User: The target is a cysteine methyltransferase from Galactobacter, possibly just one domain of it. What site does this 93-residue minibinder cover?

Target: MPAFPDPESIDEAVYRVLEAVPAGRVTSYGAVAELLGLSTPRRPAAAMRRAPDGLPWWRLIRADGTLPPTLLARAREHREREGTPHGTLGAQPSARWEPTPEEVDAILARLDELREPSA

Starting binder: PRRRRRRRYRGAGAISPELQNQIIYDFLEDFFRRILRRLRRAGDDEYDAAYNYYLNELEEFENDIGFSDEEIRRLLRRLLRRLRRLRRRRRAA

Predicted complex (target, then binder):
Amino acid sequence: MPAFPDPESIDEAVYRVLEAVPAGRVTSYGAVAELLGLSTPRRPAAAMRRAPDGLPWWRLIRADGTLPPTLLARAREHREREGTPHGTLGAQPSARWEPTPEEVDAILARLDELREPSA
Amino acid sequence: PRRRRRRRYRGAGAISPELQNQIIYDFLEDFFRRILRRLRRAGDDEYDAAYNYYLNELEEFENDIGFSDEEIRRLLRRLLRRLRRLRRRRRAA
Repeated sequence: MPAFPDPESIDEAVYRVLEAVPAGRVTSYGAVAELLGLSTPRRPAAAMRRAPDGLPWWRLIRADGTLPPTLLARAREHREREGTPHGTLGAQPSARWEPTPEEVDAILARLDELREPSA
Repeated sequence: PRRRRRRRYRGAGAISPELQNQIIYDFLEDFFRRILRRLRRAGDDEYDAAYNYYLNELEEFENDIGFSDEEIRRLLRRLLRRLRRLRRRRRAA
């Protein structure tokens, strides 16, 4: 799988993966990295520093689903609205997005343009 | 233009700089806990490689977020100092 040509393309790829997570589901920094062929969860996390308005940030979580109190309260509003399985510590394991290989392939195909250098 | 489109979430869709910073703090706290767990489990023949890997990860994270925010920079410097202190304690024991 070809590498992304620049940091902006990696950021955009992260955002598109998050937008593909269904309402009511969550994913982790590590899972996003794995889907994109990145070696480290730090890179999807770094993209969040520049997260655009409208991004479903509450669908991206730590591996254990916990959040500090301020994020937990705000994420809970979104989780309740979307029907995300959650408890007092955050999203429950049943909320984890587990895309099929076919769904992964479709997502990756939609990202192919980000891997190509500009003409 | 293939990169122009973003989704909109009206109910709580704005992502303020404060929210961005809170997301980064949350990630770093969890990431550092995982680093500590990994280093505690590393045997003597694995420790230096794991340490150097995670030291590089924290240094690269600062580069990746592209920073002028002093609060996150101070946090990262504090985490780097803690990591270096742990290595010194490991070698002294």

Expert: The site centres on a helical stretch of the target bearing Arg42, Ala45, Ala46, Met48 and Arg49. It extends through a loop to Trp57, and on to Arg62, Leu71 and Arg74. The binder meets it with an N-terminal loop and two helices. All structures and outcomes here are computed predictions, not measurements. Each trial swaps binder residues in the baseline, the best design so far.

User: What happens with p.Arg6Ala and p.Phe61Leu?

Expert: Predicted affinity decreases, so the start remains the baseline. Phe61, in binder helix 2, lies against target Arg42, Ala45 and Ala46, whereas leucine reaches only Arg42. Loop position 6 has no stable contact either way, so uncovering the alanines is the likelier cause.

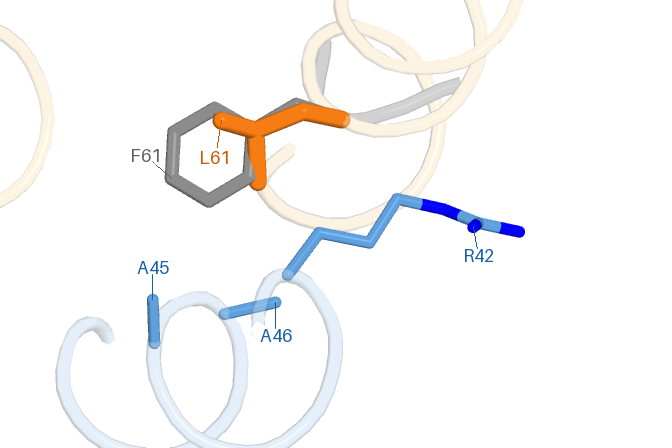
The p.Phe61Leu swap beside target Arg42, Ala45 and Ala46, with the old side chain gray, the new one orange and target residues blue. In every panel, a dashed line is a polar contact in that particular model; the text counts only contacts that most of the models share.

User: And p.Arg5Gln, p.Arg8Ile and p.Phe27Ile?

Expert: This trial ranks far lower and is dropped. The binder cannot be placed reliably, so its new contacts are unknown. The loop arginines only graze the target in the baseline, while Phe27 in helix 1 nestles among target Tyr29, Pro41, Arg42 and Ala45. A smaller, branched isoleucine may fill that space poorly.

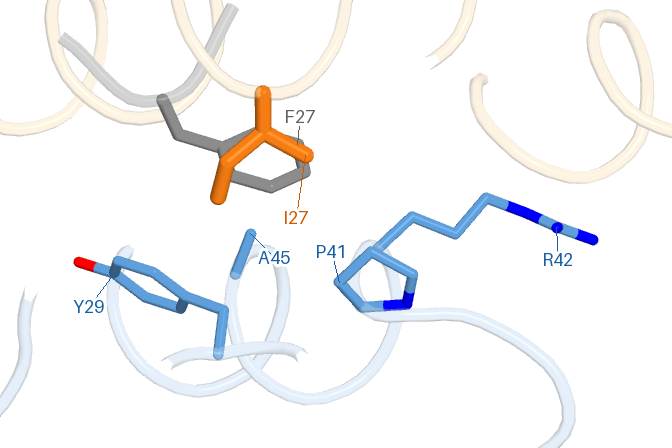
The p.Phe27Ile swap with target Tyr29, Pro41, Arg42 and Ala45.

User: How about p.Leu19Thr with p.Phe61Tyr?

Expert: Predicted binding is greatly reduced, and no dependable pose emerges. Leu19 in helix 1 rests on target Trp57 and Arg74, and threonine offers less nonpolar surface. Tyrosine at 61 adds a hydroxyl near the target's alanines, where it might lack room or a partner. Either could be responsible, and neither is kept.

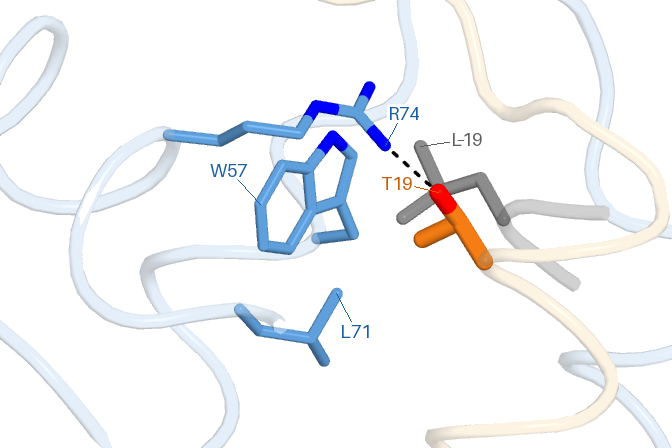
The p.Leu19Thr swap with target Trp57, Leu71 and Arg74.

User: What do p.Arg6Asp, p.Tyr9Lys and p.Asp30Gln do?

Expert: Predicted binding is essentially unchanged, and the baseline stands. Position 6 stays free, and lysine loses the loop tyrosine's contact with target Gly54, Leu55 and Pro56. In helix 1, Gln30 still meets target Arg62 while removing a negative charge near target Asp64. These effects may be small, or may cancel.

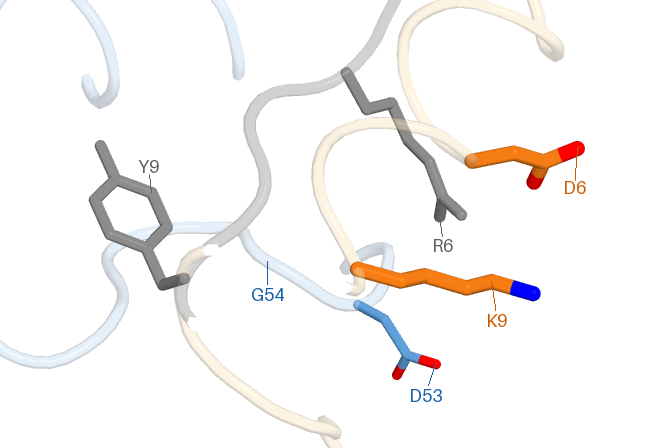
The p.Tyr9Lys and p.Arg6Asp swaps with target Asp53 and Gly54, the old binder overlaid on the new pose.

User: What about p.Gln20Met and p.Ile23Tyr?

Expert: Predicted affinity is much lower, so both helix 1 swaps are discarded. Methionine touches target Met48 but cannot reproduce glutamine's hydrogen bonds to target Arg49 and the Ala51 backbone. Tyrosine keeps isoleucine's contacts with target Met48, Trp57 and Leu71, adds Tyr29 and Leu60, and hydrogen-bonds to the Trp57 backbone. Yet the binder's loop loses its hold on target Ala51, Pro52 and Gly54, so the added bulk may disturb the surrounding fit.

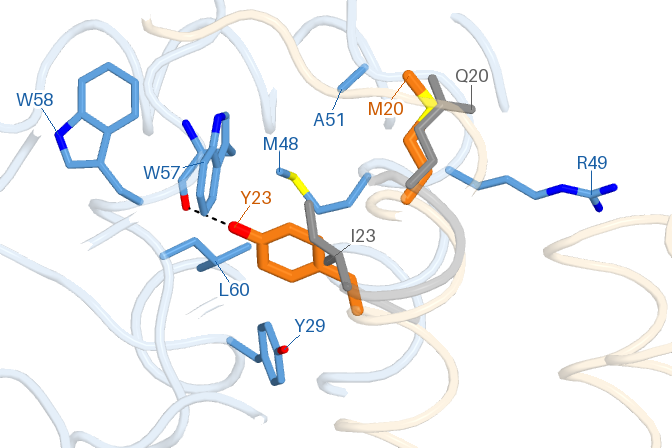
The p.Ile23Tyr and p.Gln20Met swaps among target residues including Tyr29, Met48, Arg49, Ala51 and Trp57.

User: And p.Leu19Met with p.Asp30Asn?

Expert: The pair ranks far lower and is not kept. Met19 adds target Leu71 to leucine's contacts, and Asn30 stays against target Arg62. However, the binder's loop loses backbone hydrogen bonds to target Asp53 and Gly54. The longer methionine may displace that loop, though the trial does not isolate it.

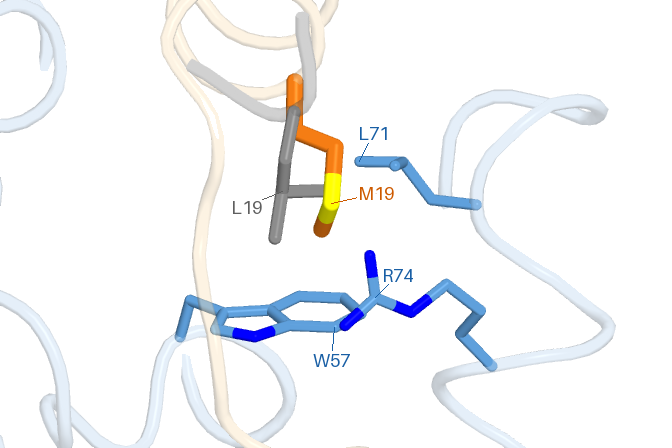
The p.Leu19Met swap with target Trp57, Leu71 and Arg74.

User: How do p.Arg5Tyr and p.Phe31Trp fare?

Expert: Predicted affinity increases, making this the new baseline. Phe31 in helix 1 only brushes target Pro41, while the larger tryptophan settles against both Pro41 and Arg42. Tyr5 lightly touches target Glu12, as arginine did, and also Arg16. The broader ring at 31 is a plausible cause, but either swap may contribute.

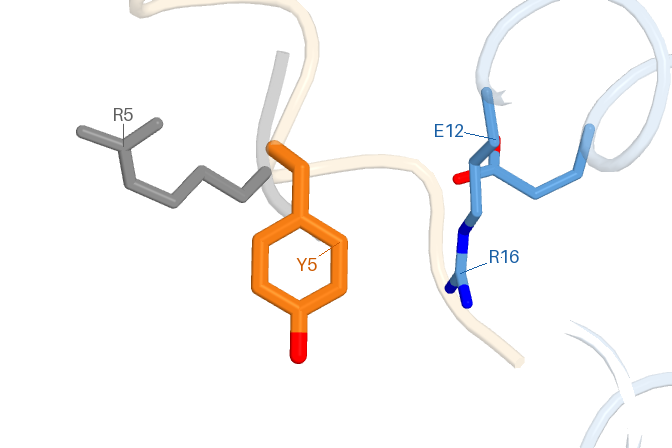
The p.Arg5Tyr swap with target Glu12 and Arg16.

User: What follows from p.Ile15Ala, p.Ile24Pro and p.Phe27Tyr?

Expert: Predicted affinity decreases sharply, with no trustworthy pose, and the baseline holds. Alanine trims a loop side chain that lies against target Ala51, Pro52, Leu55 and Trp57. Proline replaces a contact with target Arg49 and may break helix 1. Tyrosine brings a hydroxyl into Phe27's niche. Any of these could explain the loss.

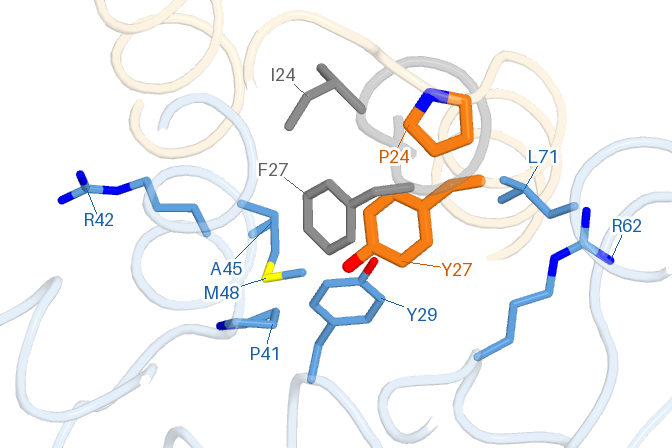
The p.Phe27Tyr and p.Ile24Pro swaps overlaid on the earlier pose, near target residues including Tyr29, Pro41, Arg42, Ala45 and Met48.

User: And p.Tyr9Phe, p.Phe61Leu and p.Asp64Phe?

Expert: This variant ranks far lower and is set aside, again without a reliable placement. Binder Asp64 in helix 2 forms a salt bridge with target Arg42, which phenylalanine cannot do. Leucine at 61 has already appeared in a lower-ranked design. Position 9, beside target Glu19 and Gly54, loses only a hydroxyl, so the helix swaps seem likelier causes.

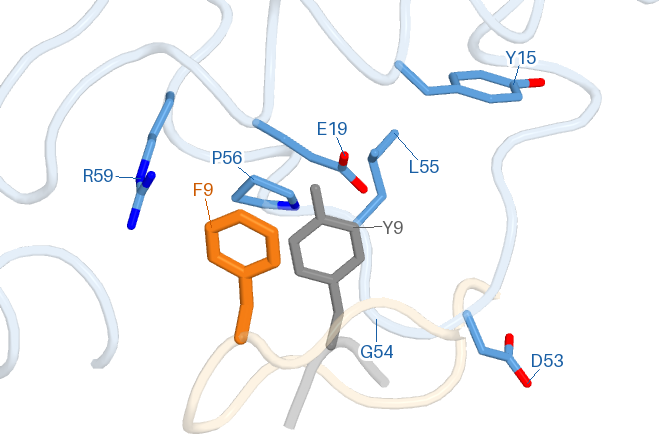
The p.Tyr9Phe swap near target residues including Tyr15, Glu19 and Gly54.

User: What about p.Ile15Met, p.Gln22Leu and p.Ile24Val?

Expert: Predicted binding is improved, and all three enter the baseline. Met15 retains contact with target Ala51, Pro52, Asp53 and Trp57, though not Leu55. Leu22 in helix 1 gives up a hydrogen bond to target Arg74 and only skims the surface. Val24 meets target Met48 as well as Arg49. Elsewhere, binder Arg7 gains a salt bridge with target Glu19 but also nears the like-charged Arg16. A subtle resettling may be responsible, as the contacts single out no swap.

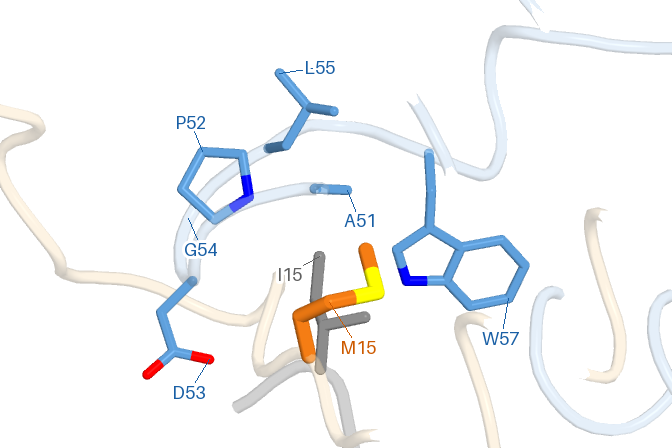
The p.Ile15Met swap with target Ala51 through Leu55 and Trp57.

User: What do p.Arg2Gly, p.Arg8Tyr and p.Ile23Ala do?

Expert: Predicted affinity is far lower, so none is carried forward. Positions 2 and 8 make glancing contact at most, before or after. Alanine loses Ile23's close fit against target Met48, Trp57 and Leu71, and binder Met15 slips off target Ala51, Pro52 and Asp53. A gap in the hydrophobic centre is the likely problem.

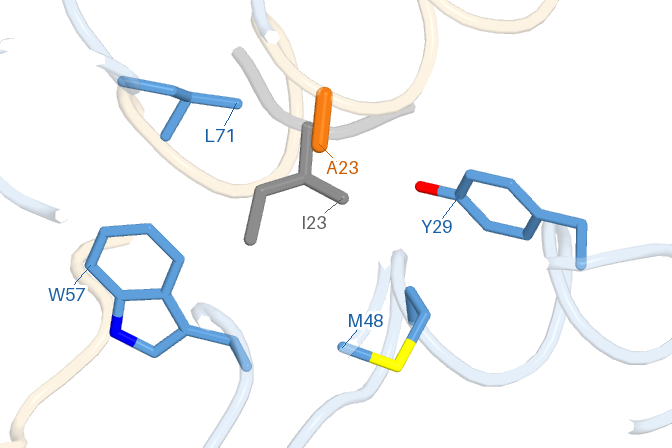
The p.Ile23Ala swap with target Tyr29, Met48, Trp57 and Leu71.

User: And p.Gln20Val, p.Glu60Gln and p.Phe61Met?

Expert: Predicted binding is strongly reduced, and the baseline stays. The binder shifts on the target. Val20 still touches target Arg49 but lacks glutamine's hydrogen bonds. In helix 2, Gln60 and Met61 remain against target Arg42, but methionine leaves target Ala45 and Ala46 uncovered. The losses at 20 and 61 echo earlier trials, suggesting that both matter.

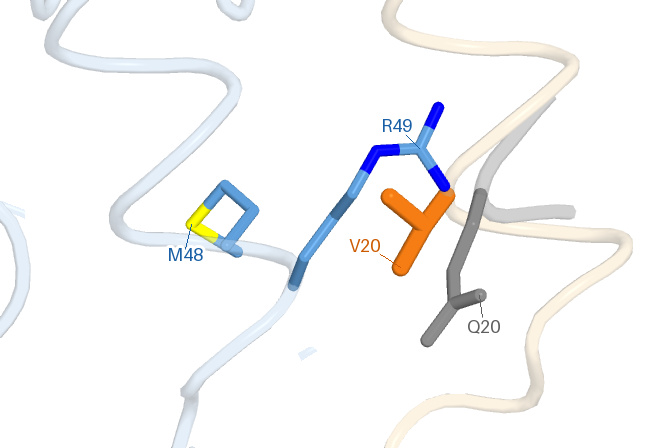
The p.Gln20Val swap with target Met48 and Arg49, the old binder overlaid on the new pose.

User: How about p.Tyr9Ala, p.Arg10Gly and p.Asp69Ser?

Expert: The design ranks about level with the baseline, which is retained. These loop swaps remove Tyr9's contact with target Asp53 and Gly54, Arg10's faint touch on target Gly54, and Asp69's salt bridge with target Arg49. Those interactions appear dispensable here.

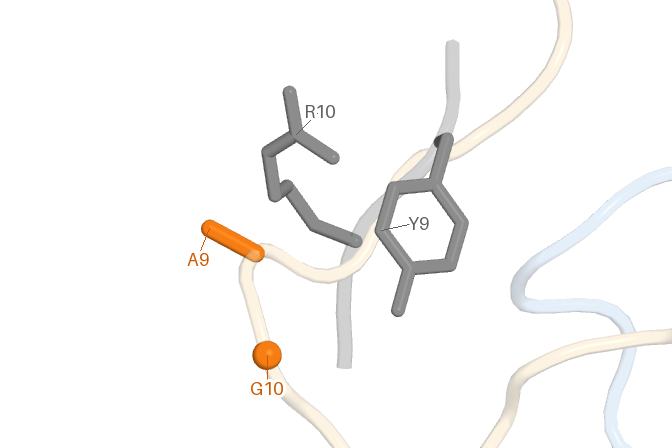
The p.Tyr9Ala and p.Arg10Gly swaps, the old binder overlaid on the new pose, with no target residue near enough to draw.

User: What happens with p.Asp30Ser, p.Glu60Ala and p.Asp69Arg?

Expert: Predicted affinity decreases steeply, and the swaps are dropped. Ser30 and Ala60 still touch target Arg62 and Arg42, respectively, but Arg69 loses target Arg49. Binder Gln20 and Asn21 also lose their hydrogen bonds to that arginine. Since serine is tolerated at 69, the missing salt bridge alone seems an insufficient explanation. Removing three acids while adding a positive charge probably suits this arginine-rich surface poorly.

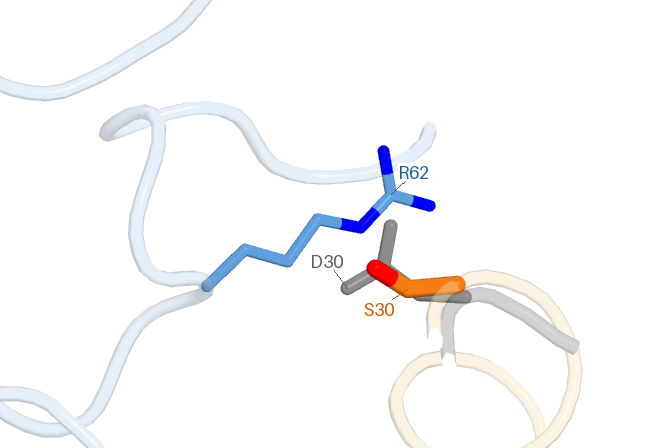
The p.Asp30Ser swap with target Arg62.

User: And p.Arg7Met, p.Gly13Ala and p.Asp26Gly?

Expert: Predicted binding is about the same, so the baseline remains. Met7 trades salt bridges with target Glu12 and Glu19 for contact with Glu8, Ser9 and Glu12. The backbone hydrogen bond at loop position 13 moves from target Gly54 to Asp53. Gly26 in helix 1 replaces a salt bridge to target Arg62 with a backbone hydrogen bond. The new contacts may compensate for the old.

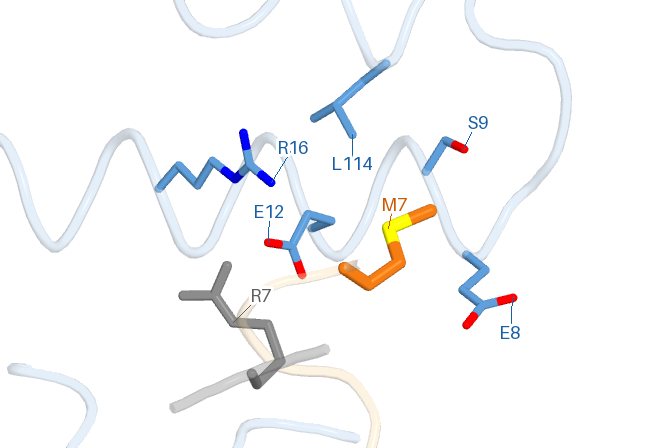
The p.Arg7Met swap with target Glu8, Ser9, Glu12, Arg16 and Leu114, the old binder overlaid on the new pose.

User: What about p.Tyr47Leu and p.Phe67Gly?

Expert: Predicted affinity holds roughly steady, and neither is adopted. Position 47 in helix 2 and position 67 in the following loop have no lasting target contact before or after, which fits the outcome.

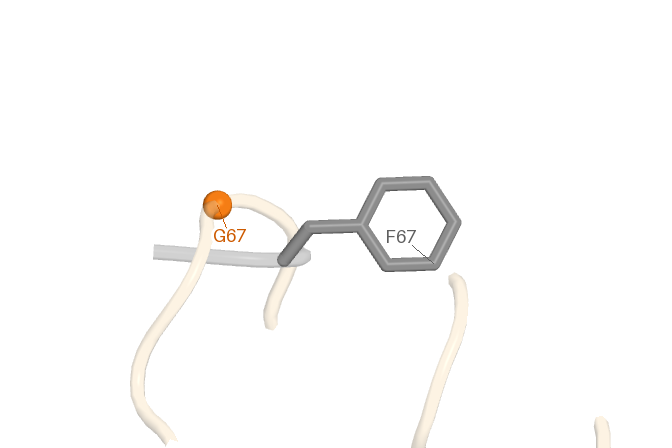
The p.Phe67Gly swap, with no target residue near enough to draw.

User: How do p.Pro17Asp and p.Asp64Glu fare?

Expert: Predicted binding is effectively unchanged, leaving the baseline in place. Asp17 in helix 1 gains a salt bridge with target Arg49, where proline had no stable contact. Glu64 keeps the bridge to target Arg42 but merely touches Arg43, with which aspartate also paired. The gain and loss may offset each other.

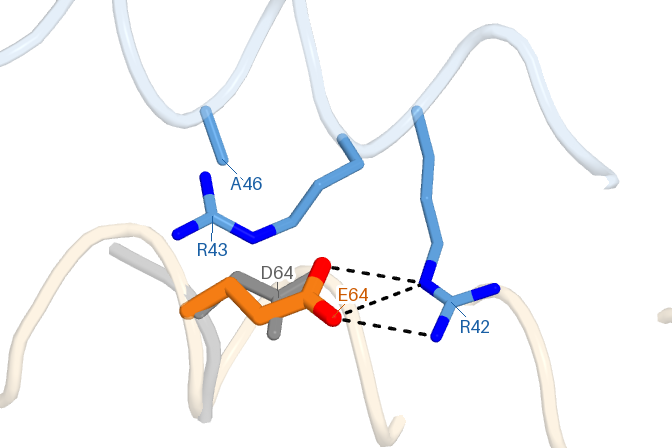
The p.Asp64Glu swap with target Arg42, Arg43 and Ala46.

User: Which design is best overall?

Expert: The one carrying p.Arg5Tyr, p.Ile15Met, p.Gln22Leu, p.Ile24Val and p.Phe31Trp. It ranks higher than the start, and its interface is confidently predicted.

Final binder: PRRRYRRRYRGAGAMSPELQNLIVYDFLEDWFRRILRRLRRAGDDEYDAAYNYYLNELEEFENDIGFSDEEIRRLLRRLLRRLRRLRRRRRAA

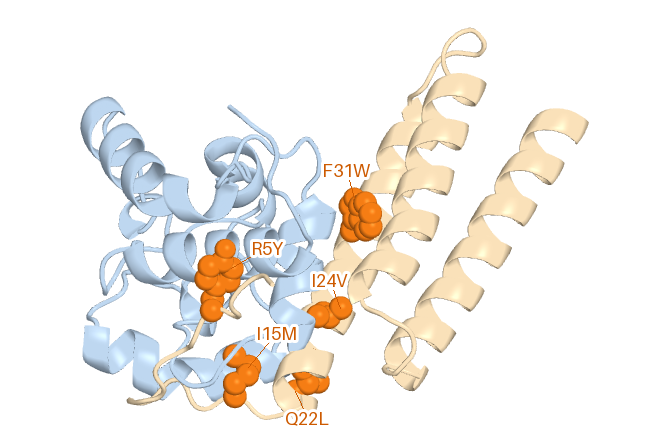
The whole final complex, with the target pale blue, the binder pale orange and side chains that differ from the start as orange spheres.

User: What does this target want from a binder?

Expert: The predictions favor a closely fitted hydrophobic centre bordered by acids, although every trial combines swaps, so individual roles are inferred. On the binder, that means a medium-sized Ile23 against target Met48, Trp57 and Leu71, with Leu19 and Met15 also covering target Trp57, and a compact Val24 alongside. Aromatic Phe27, Trp31 and Phe61 cover the target helix from Pro41 to Ala46. Binder Gln20 supplies hydrogen bonds to target Arg49 and Ala51, while binder Glu57 and Asp64 pair with target Arg42.

Binder positions 6, 7, 9, 10, 47 and 67 look permissive. The predictions disfavor designs that shrink or enlarge residue 23, replace Leu19, Gln20, Phe27 or Phe61, put proline in the middle of helix 1, or make the surface facing the target's arginines markedly more positive.